The target is a response regulatory domain-containing protein from Chloroflexota, or possibly one domain of it: MEIVIVSPESRRRDNLISMLESIVPPSSIKMVELCGDVEKLANPANPAIVFIDYREPEKCIDKDISSLIMNHAIHYIVLLVSRNGPSAHFTHYSSCELIYDEISIEMLKHLLRNVQLKSN

The starting binder is a 120-residue nanobody: QVQLQESGGGLVQAGGSLRLSCAASGSTSSIDVVGWYRQAPGKEREQVAGILRSGLTRYADSVKGRFTISRDNDTVYLQMNSLKPEDTAVYYCAAKAPVPGNPYARENYWGQGTQVTVSS

Here is the predicted structure of the unmutated complex.
């Protein structure tokens, strides 16, 4: 299982990476700034969870999110959203979850445990 | 559980057409996306086209304008027009569906593949 973070350089990105590094091997964490670059890192033999910092405009538009959902190597998408941001369009996709508040380490542990259960 | 069966492959001259079919059976109502992939000898498997449950479609740049994906109930089709020798590959149907009882997990189901050979 790969973890891909789509975010520009920021304190928020660095905090997310730090929390993830306490749960998973650092070698399983990849970073890109654009949604279009996620496809280069994931393949169906090594599926990915994608975390997208959607709180700043226009690094990942709705079309990019739809493309990620169609990618069979992408198993789950977590959108980190602003309460006033563009977020409502993806609630009908079961593989896409929106988080309005800061994500906690407890939330990350829960998510990653459940994603990993099927891989035995 | 989902089972996929491809059909419609064969030998065709450059400029010709083929229509591939992917019949899905089993727990088909839960499928998030169906895609067509292809793999030529010595190359990595690549996504050719995809269709969401909503009907939204996407295509690889190399086939855009020549290939059309469509769905009729549990059968997904790939109409391939203006075929070129570089389209020669084994074509695979793939489905992504949630793992029962785990909202965070996805499973990929693959057909056995159908050979497409485009002669010059």
């Amino acid at each position: 299982m790969e973890i891909v973070i789509v975010s520009p350089e920021s304190r928020r990105r660095d905090n997310l990476i730090s929390m993830l590094e306490s749960i998973v091997p650092p070698s399983s964490i990849k970073m890109v700034e654009l949604c279009g670059d996620v496809e280069k890192l994931a393949n169906p033999a090594n599926p990915a969870i994608v975390f997208i910092d959607y709180r700043e405009p226009e690094k990942c538009i709705d079309k990019d999110i739809s493309s990620l959902i169609m990618n069979h190597a992408i198993h789950y998408i977590v959108l980190l959203v602003s309460r006033n941001g563009p977020s409502a369009h993806f609630t009908h996709y079961s593989s896409c979850e929106l988080i309005y508040d800061e994500i906690s380490i407890e939330m990350l542990k829960h998510l990653l445990r459940n994603v990993q259960l099927k891989s035995n | 559980q989902v089972q996929l069966q491809e059909s419609g492959g064969g030998l065709v001259q450059a400029g010709g057409s083929l229509r591939l079919s992917c019949a899905a059976s089993g727990s088909t109502s839960s499928i998030d996306v169906v895609g067509w992939y292809r793999q030529a000898p010595g190359k990595e498997r690549e996504q050719v086209a995809g269709i969401l449950r909503s009907g939204l479609t996407r295509y690889a740049d190399s086939v855009k304008g020549r290939f059309t994906i469509s769905r009729d109930n549990d059968t997904v089709y790939l109409q391939m027009n203006s075929l070129k020798p570089e389209d020669t590959a084994v074509y695979y149907c793939a489905a992504k569906a949630p793992v029962p009882g785990n909202p965070y997990a996805r499973e990929n189901y693959w057909g056995q593949g159908t050979q497409v050979t485009v002669s010059s």

On the target, the site covers helical Met70, the adjoining loop with His72 and His75, strand residue Tyr76, loop residues Ser94 and Ser95, and a helix bearing His110 and Asn114. The binder meets it with all three CDR loops and nearby framework. Numbering is sequential along each chain rather than by an antibody scheme. All structures and binding outcomes here are computed, and none has been measured.

Trial 1 changes valine 33 to threonine in CDR1 and tyrosine 104 to arginine in CDR3. Val33 rests against target Met70 and His72, and Tyr104 against target Tyr76, His110 and Asn114. Introducing the pair lowers predicted affinity. No reliable pose emerges, although losing an aromatic ring beside target Tyr76 is a plausible cost.

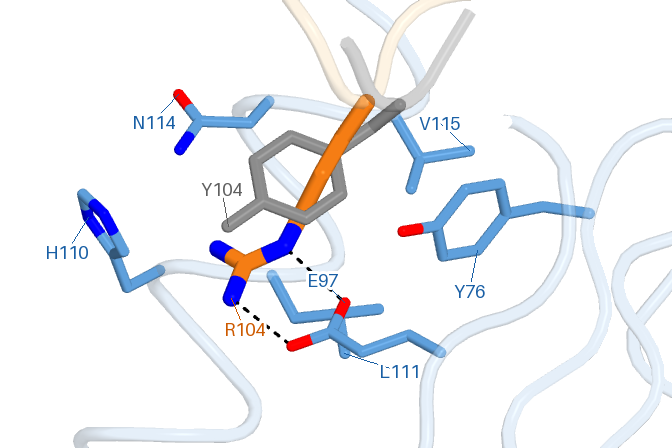
Tyrosine 104 to arginine near target Tyr76, His110 and Asn114, with the old side chain gray, the new one orange and target residues blue. Each close-up shows one of several predicted models, with close polar atoms joined by dashes; the discussion ignores those that don't recur across predictions.

Trial 2 pairs valine 33 to threonine with arginine 106 to tyrosine in CDR3. Arg106 lies against target His75 and Ser95 and hydrogen-bonds to Ser94 and, through its backbone, His75. Following these mutations, predicted binding is reduced. The placement is uncertain, but a rigid ring may suit this polar patch less well than flexible arginine.

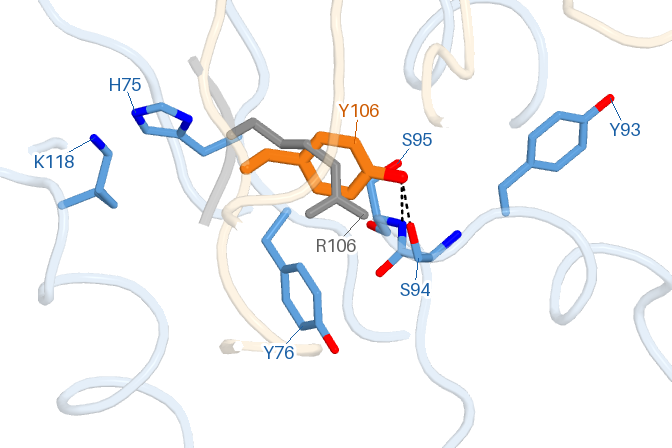
Arginine 106 to tyrosine near target His75, Ser94 and Ser95.

Trial 3 combines valine 33 to threonine, alanine 105 to glycine and arginine 106 to lysine. Ala105, in CDR3, only grazes target Asn114 and Val115. Against the best design so far, the starting one, this variant likely loses on binding. It has no dependable pose. Lysine keeps the charge but offers fewer hydrogen-bond donors, and glycine may loosen the loop.

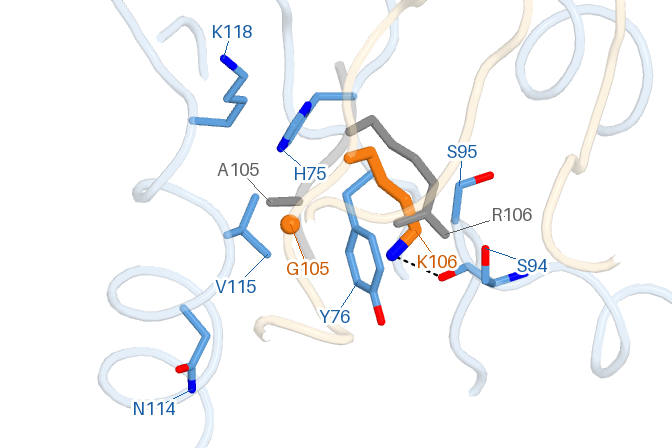
Arginine 106 to lysine and alanine 105 to glycine near target His75, Ser94 and Asn114.

Trial 4 joins valine 33 to threonine with alanine 95 to asparagine, at a CDR3 position that just brushes target His72. The pair is likely a large improvement, and both mutations are carried forward. Thr33 keeps contact with target Met70 and forms a backbone hydrogen bond to His72, while Asn95 stays marginal. Binder Ala105 and Arg106 reach target Gln116, and Arg106 trades its hydrogen bond to His75 for one to Ser95. Binder Val99 leaves target Lys118. These distant shifts suggest that CDR3 settles differently, though neither mutation can be credited alone.

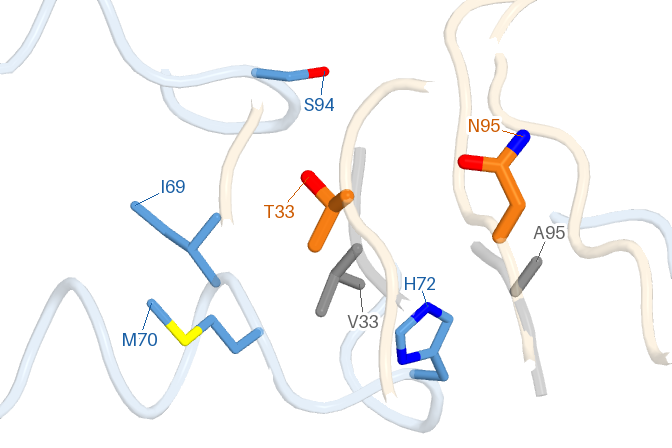
Valine 33 to threonine and alanine 95 to asparagine near target Met70 and His72.

Trial 5 changes aspartate 32 to glutamate in CDR1 and glycine 50 to alanine in CDR2. Asp32 hydrogen-bonds to target Ser94, and Gly50 skims Met70. Probably, these mutations leave the binder holding the target far less tightly. No trustworthy pose is available to explain why such small additions cost so much.

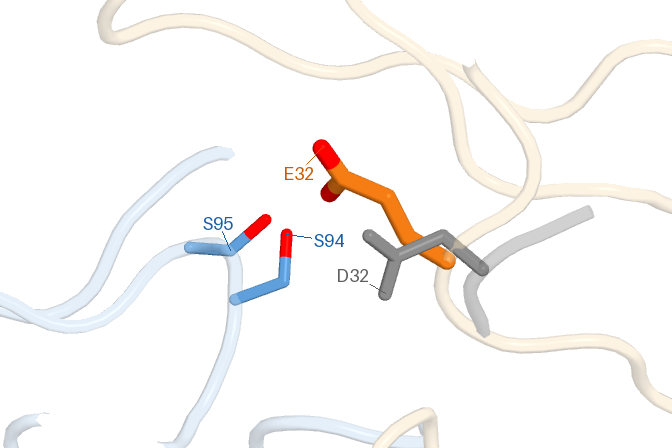
Aspartate 32 to glutamate near target Ser94 and Ser95, overlaid on the earlier design's pose.

Trial 6 changes isoleucine 51 to valine in CDR2 and asparagine 95 to serine. The old residues lie at the fringes of target Met70 and His72, respectively. Binding-wise, the variant is predicted to be severely impaired. Its placement is unresolved. With so little direct contact at stake, the shorter side chains may give poorer support to the binder's own loops.

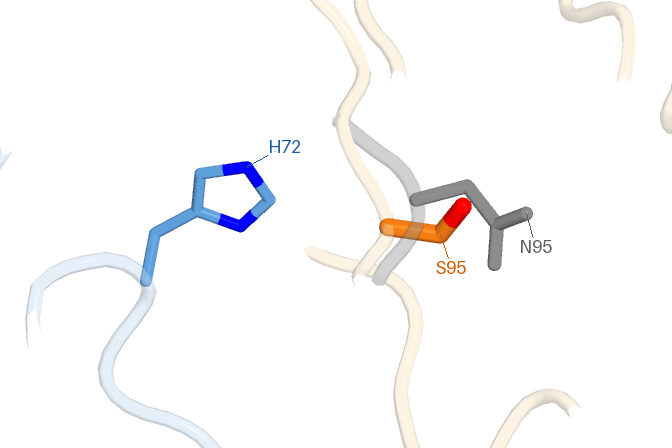
Asparagine 95 to serine near target His72.

Trial 7 changes threonine 33 to valine, glycine 50 to alanine and leucine 52 to alanine. All three old residues border target Met70, and Leu52, in CDR2, also meets Ile69 and Tyr93. Introducing the set raises predicted affinity, and it becomes the best design so far. Val33 regains its packing with target His72 and keeps the backbone bond, while both alanines contact Met70. Binder Arg106 returns to target His75 and gives up Gln116. Small nonpolar groups appear to fit well around the methionine. Ala50 also appeared in trial 5, so its effect may depend on accompanying changes, such as the trimming of Leu52.

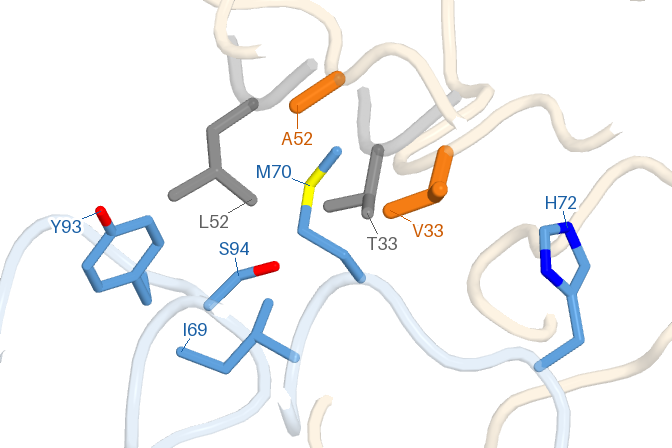
Threonine 33 to valine and leucine 52 to alanine near target Ile69, Met70, His72 and Tyr93.

Trial 8 changes asparagine 95 to glutamate and tyrosine 109 to asparagine, both in CDR3. Asn95 is marginal to target His72, and Tyr109 has no lasting target contact. Following these mutations, predicted binding is sharply reduced, with no credible pose. Adding a charge and removing a ring at the base of the loop may disturb its shape.

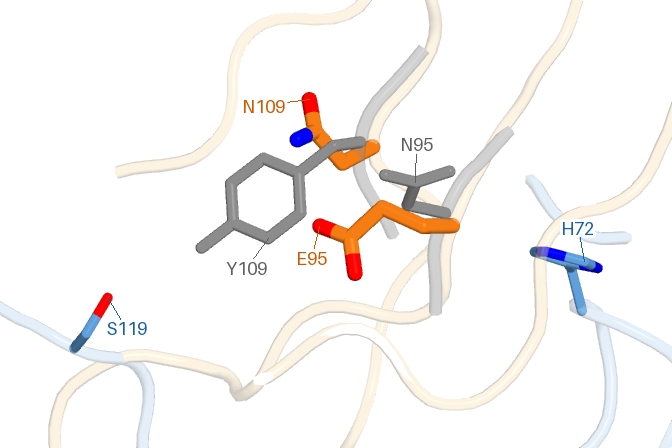
Asparagine 95 to glutamate and tyrosine 109 to asparagine with target His72 and Ser119, overlaid on the earlier design's pose.

Trial 9 changes arginine 58 to serine in CDR2 and asparagine 108 to threonine in CDR3. Arg58 hydrogen-bonds to target Ser67 and lies along Met70, while Asn108 hydrogen-bonds to the His72 backbone and to His75. Against the best design so far, the pair likely loses heavily on binding. Ser58 still touches target Met70 and Thr108 still touches His72, but their hydrogen bonds are gone. The shorter side chains probably cannot reach those partners.

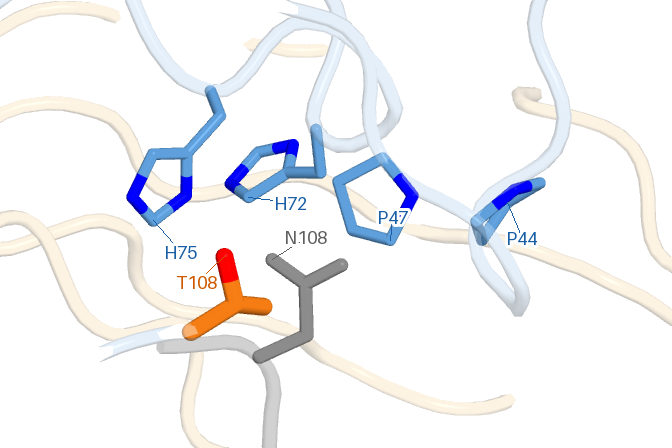
Asparagine 108 to threonine near target Pro44, His72 and His75.

Trial 10 changes alanine 94 to aspartate and proline 100 to valine in CDR3. Ala94 sits against target His72 and bonds to it through the backbone, while Pro100 grazes Ser119. The pair is likely a major setback. No firm pose results, but a carboxylate may be hard to accommodate so close to the histidine, and valine removes a constraint on the loop.

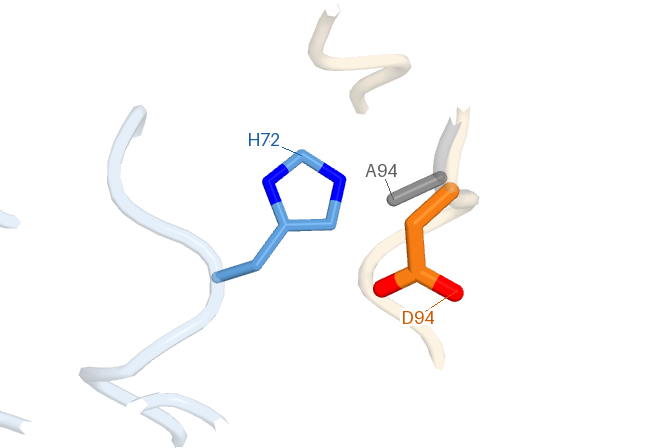
Alanine 94 to aspartate near target His72, overlaid on the earlier design's pose.

Trial 11 changes alanine 94 to glutamine and lysine 96 to asparagine. Like Ala94, Lys96 in CDR3 adjoins target His72, and it also hydrogen-bonds to the backbone of Ile69, Asn71 and Ile74. Probably, these mutations leave the binder attached much more weakly. The pose is uncertain. Asparagine lacks the reach and charge that suit lysine to backbone carbonyls at a helix end, and glutamine may crowd the histidine.

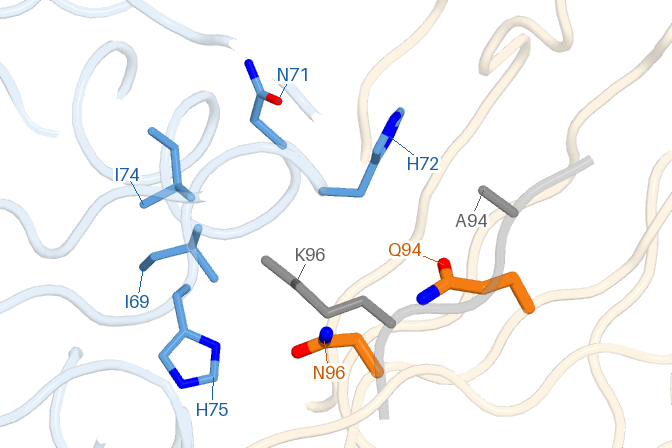
Lysine 96 to asparagine and alanine 94 to glutamine near target Ile69, Asn71, His72 and Ile74.

Trial 12 changes alanine 50 to phenylalanine, against target Met70, and lysine 96 to threonine, at the same cluster of backbone groups. Binding-wise, the variant is predicted to be greatly impaired. It cannot be placed reliably. Threonine is presumably also too short to replace lysine, and the phenyl ring may overfill the space beside the methionine.

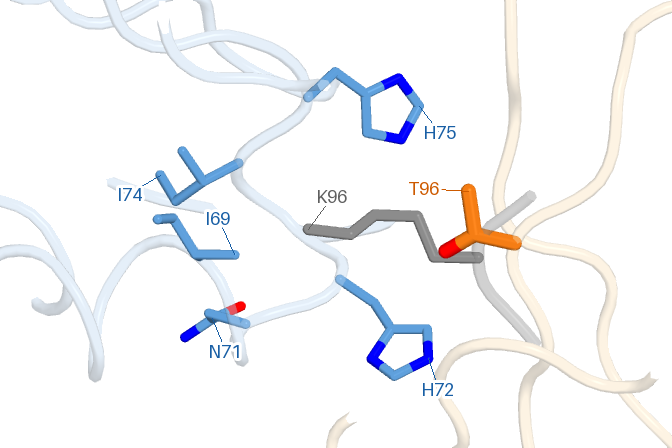
Lysine 96 to threonine near target Ile69, Asn71 and Ile74, overlaid on the earlier design's pose.

Trial 13 changes alanine 52 to proline, valine 99 to leucine and proline 103 to glycine. Ala52 contacts target Met70; in CDR3, Val99 meets target Lys118 and Ser119, and Pro103 skims Tyr76 and Ser94. Introducing the three greatly lowers predicted affinity and leaves no settled pose. Adding one proline and removing another could reshape both loops.

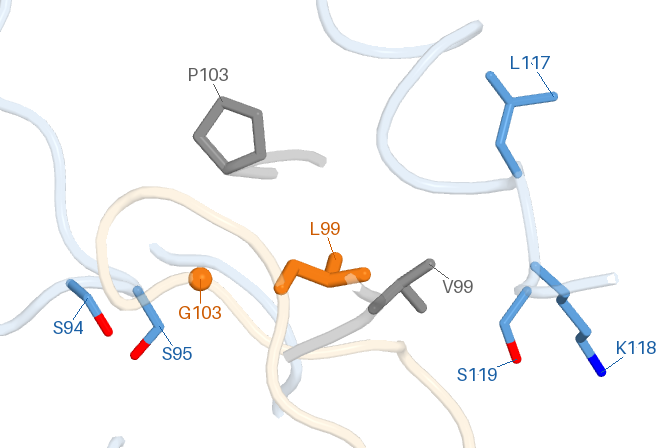
Valine 99 to leucine and proline 103 to glycine near target Ser94, Lys118 and Ser119, overlaid on the earlier design's pose.

Trial 14 changes threonine 57 to tyrosine in CDR2 and arginine 106 to histidine. Thr57 brushes target Met70, and Arg106 engages His75, Ser94 and Ser95. Following these mutations, predicted binding is reduced. Tyr57 stays peripheral. His106 keeps those partners and adds target Tyr76, though it loses the bond to the Ser94 backbone, and binder Ser54 gains target Tyr93. The contacts do not readily explain the decline, but arginine's charge or length may matter.

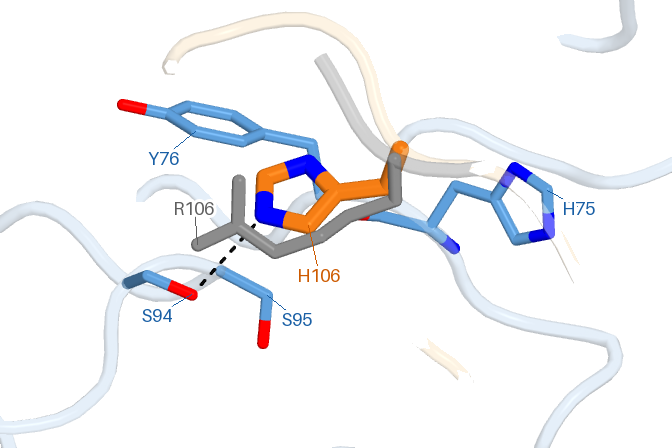
Arginine 106 to histidine near target His75, Tyr76, Ser94 and Ser95.

Trial 15 changes asparagine 102 to phenylalanine and glutamate 107 to methionine in CDR3. Asn102 hydrogen-bonds to the target Asn114 backbone, and Glu107 lightly touches His75, Lys118 and Ser119. Against the best design so far, the pair likely loses by a wide margin. No pose is convincing. Phenylalanine cannot make the side-chain hydrogen bond, and methionine forfeits any charge attraction to target Lys118.

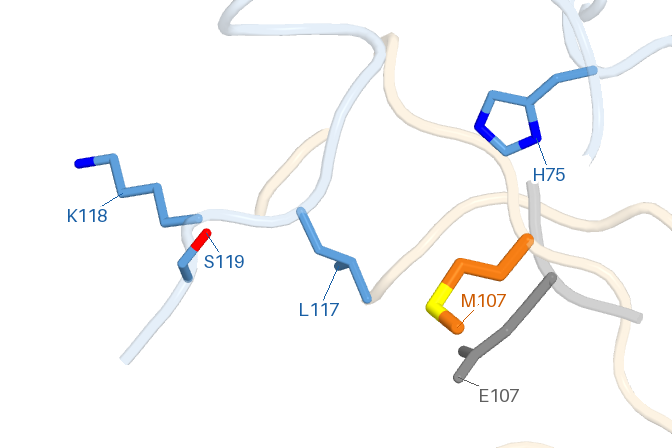
Glutamate 107 to methionine near target His75, Lys118 and Ser119.

Trial 16 changes aspartate 32 to glutamate and proline 98 to leucine. Asp32 now only grazes target Ser94, and Pro98, in CDR3, makes no persistent contact. The pair is likely an improvement, and both mutations are kept. Glu32 hydrogen-bonds to target Ser94, plausibly through its extra reach, while Leu98 stays clear of the target and could act through loop shape. Glu32 was part of the unfavorable pair in trial 5, so context again seems important.

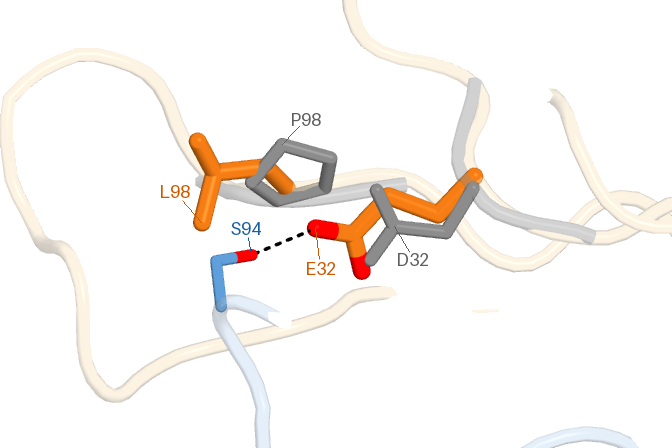
Aspartate 32 to glutamate and proline 98 to leucine, with target Ser94.

Trial 17 changes glutamate 32 to leucine and tyrosine 104 to arginine. Glu32 bonds to target Ser94, while Tyr104 lies against target Tyr76, Leu111, Asn114 and Val115 and hydrogen-bonds to His110. Probably, these mutations leave the binder gripping less tightly. Arg104 keeps the packing and gains a salt bridge to target Glu97 and a backbone bond to Gln116, but loses the His110 bond. Leu32 loses its bond to Ser94, and binder Arg106 shifts its hydrogen bonds from target His75 and Ser94 to Gln116 and Lys118. The new salt bridge apparently does not offset these losses.

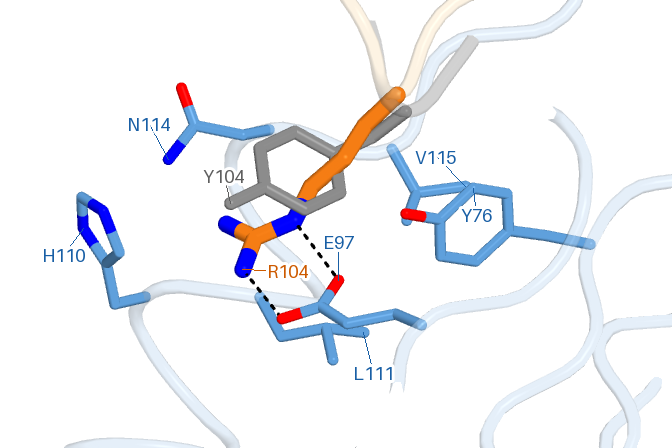
Tyrosine 104 to arginine near target Tyr76, Glu97, His110 and Val115.

Trial 18 changes isoleucine 51 to methionine, at the edge of target Met70, and arginine 106 to threonine, against target His75, Ser94 and Ser95. Binding-wise, the variant is predicted to be much impaired, and its placement is unreliable. Threonine may be too short to span this patch, and methionine may alter the support for CDR2.

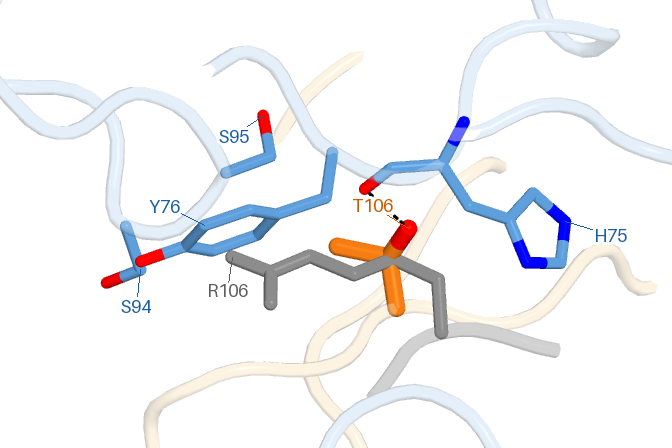
Arginine 106 to threonine near target His75, Ser94 and Ser95.

The best design overall comes from trial 16. It carries Glu32, Ala50, Ala52, Asn95 and Leu98, has a confidently modelled interface, and is predicted to bind far better than the start: QVQLQESGGGLVQAGGSLRLSCAASGSTSSIEVVGWYRQAPGKEREQVAAIARSGLTRYADSVKGRFTISRDNDTVYLQMNSLKPEDTAVYYCANKALVPGNPYARENYWGQGTQVTVSS

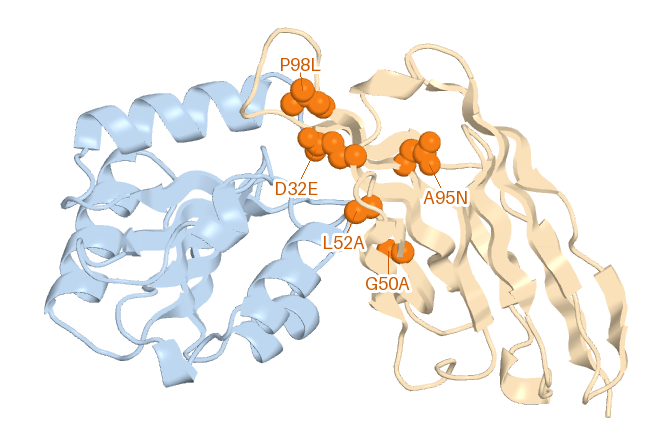
The whole final complex, with the target pale blue, the binder pale orange and side chains that differ from the start as orange spheres.

The predictions favor a binder built around target Met70 and His72. Compact nonpolar residues at binder positions 33, 50 and 52 join Leu56 around the methionine. Binder Tyr37, Ala94, Lys96 and Asn108 enclose the histidine, with the long, positive Lys96 bonding to the neighboring target backbone. Around this core, the favored binder residues are Arg58 for a salt bridge to target Glu39, Glu32 and Arg106 for hydrogen bonds to target Ser94, Asn102 for the target Asn114 backbone, and aromatic Tyr104 against target Tyr76 and the adjacent helix. Asn95 is worth retaining despite its slight contact.

The predictions disfavor shortening the binder's polar side chains at 58, 96, 106 and 108, adding bulk at 50 or 94, and replacing Tyr104 with arginine. Because every trial combines mutations, these preferences are inferences from groups of changes, and a substitution may behave differently in another setting.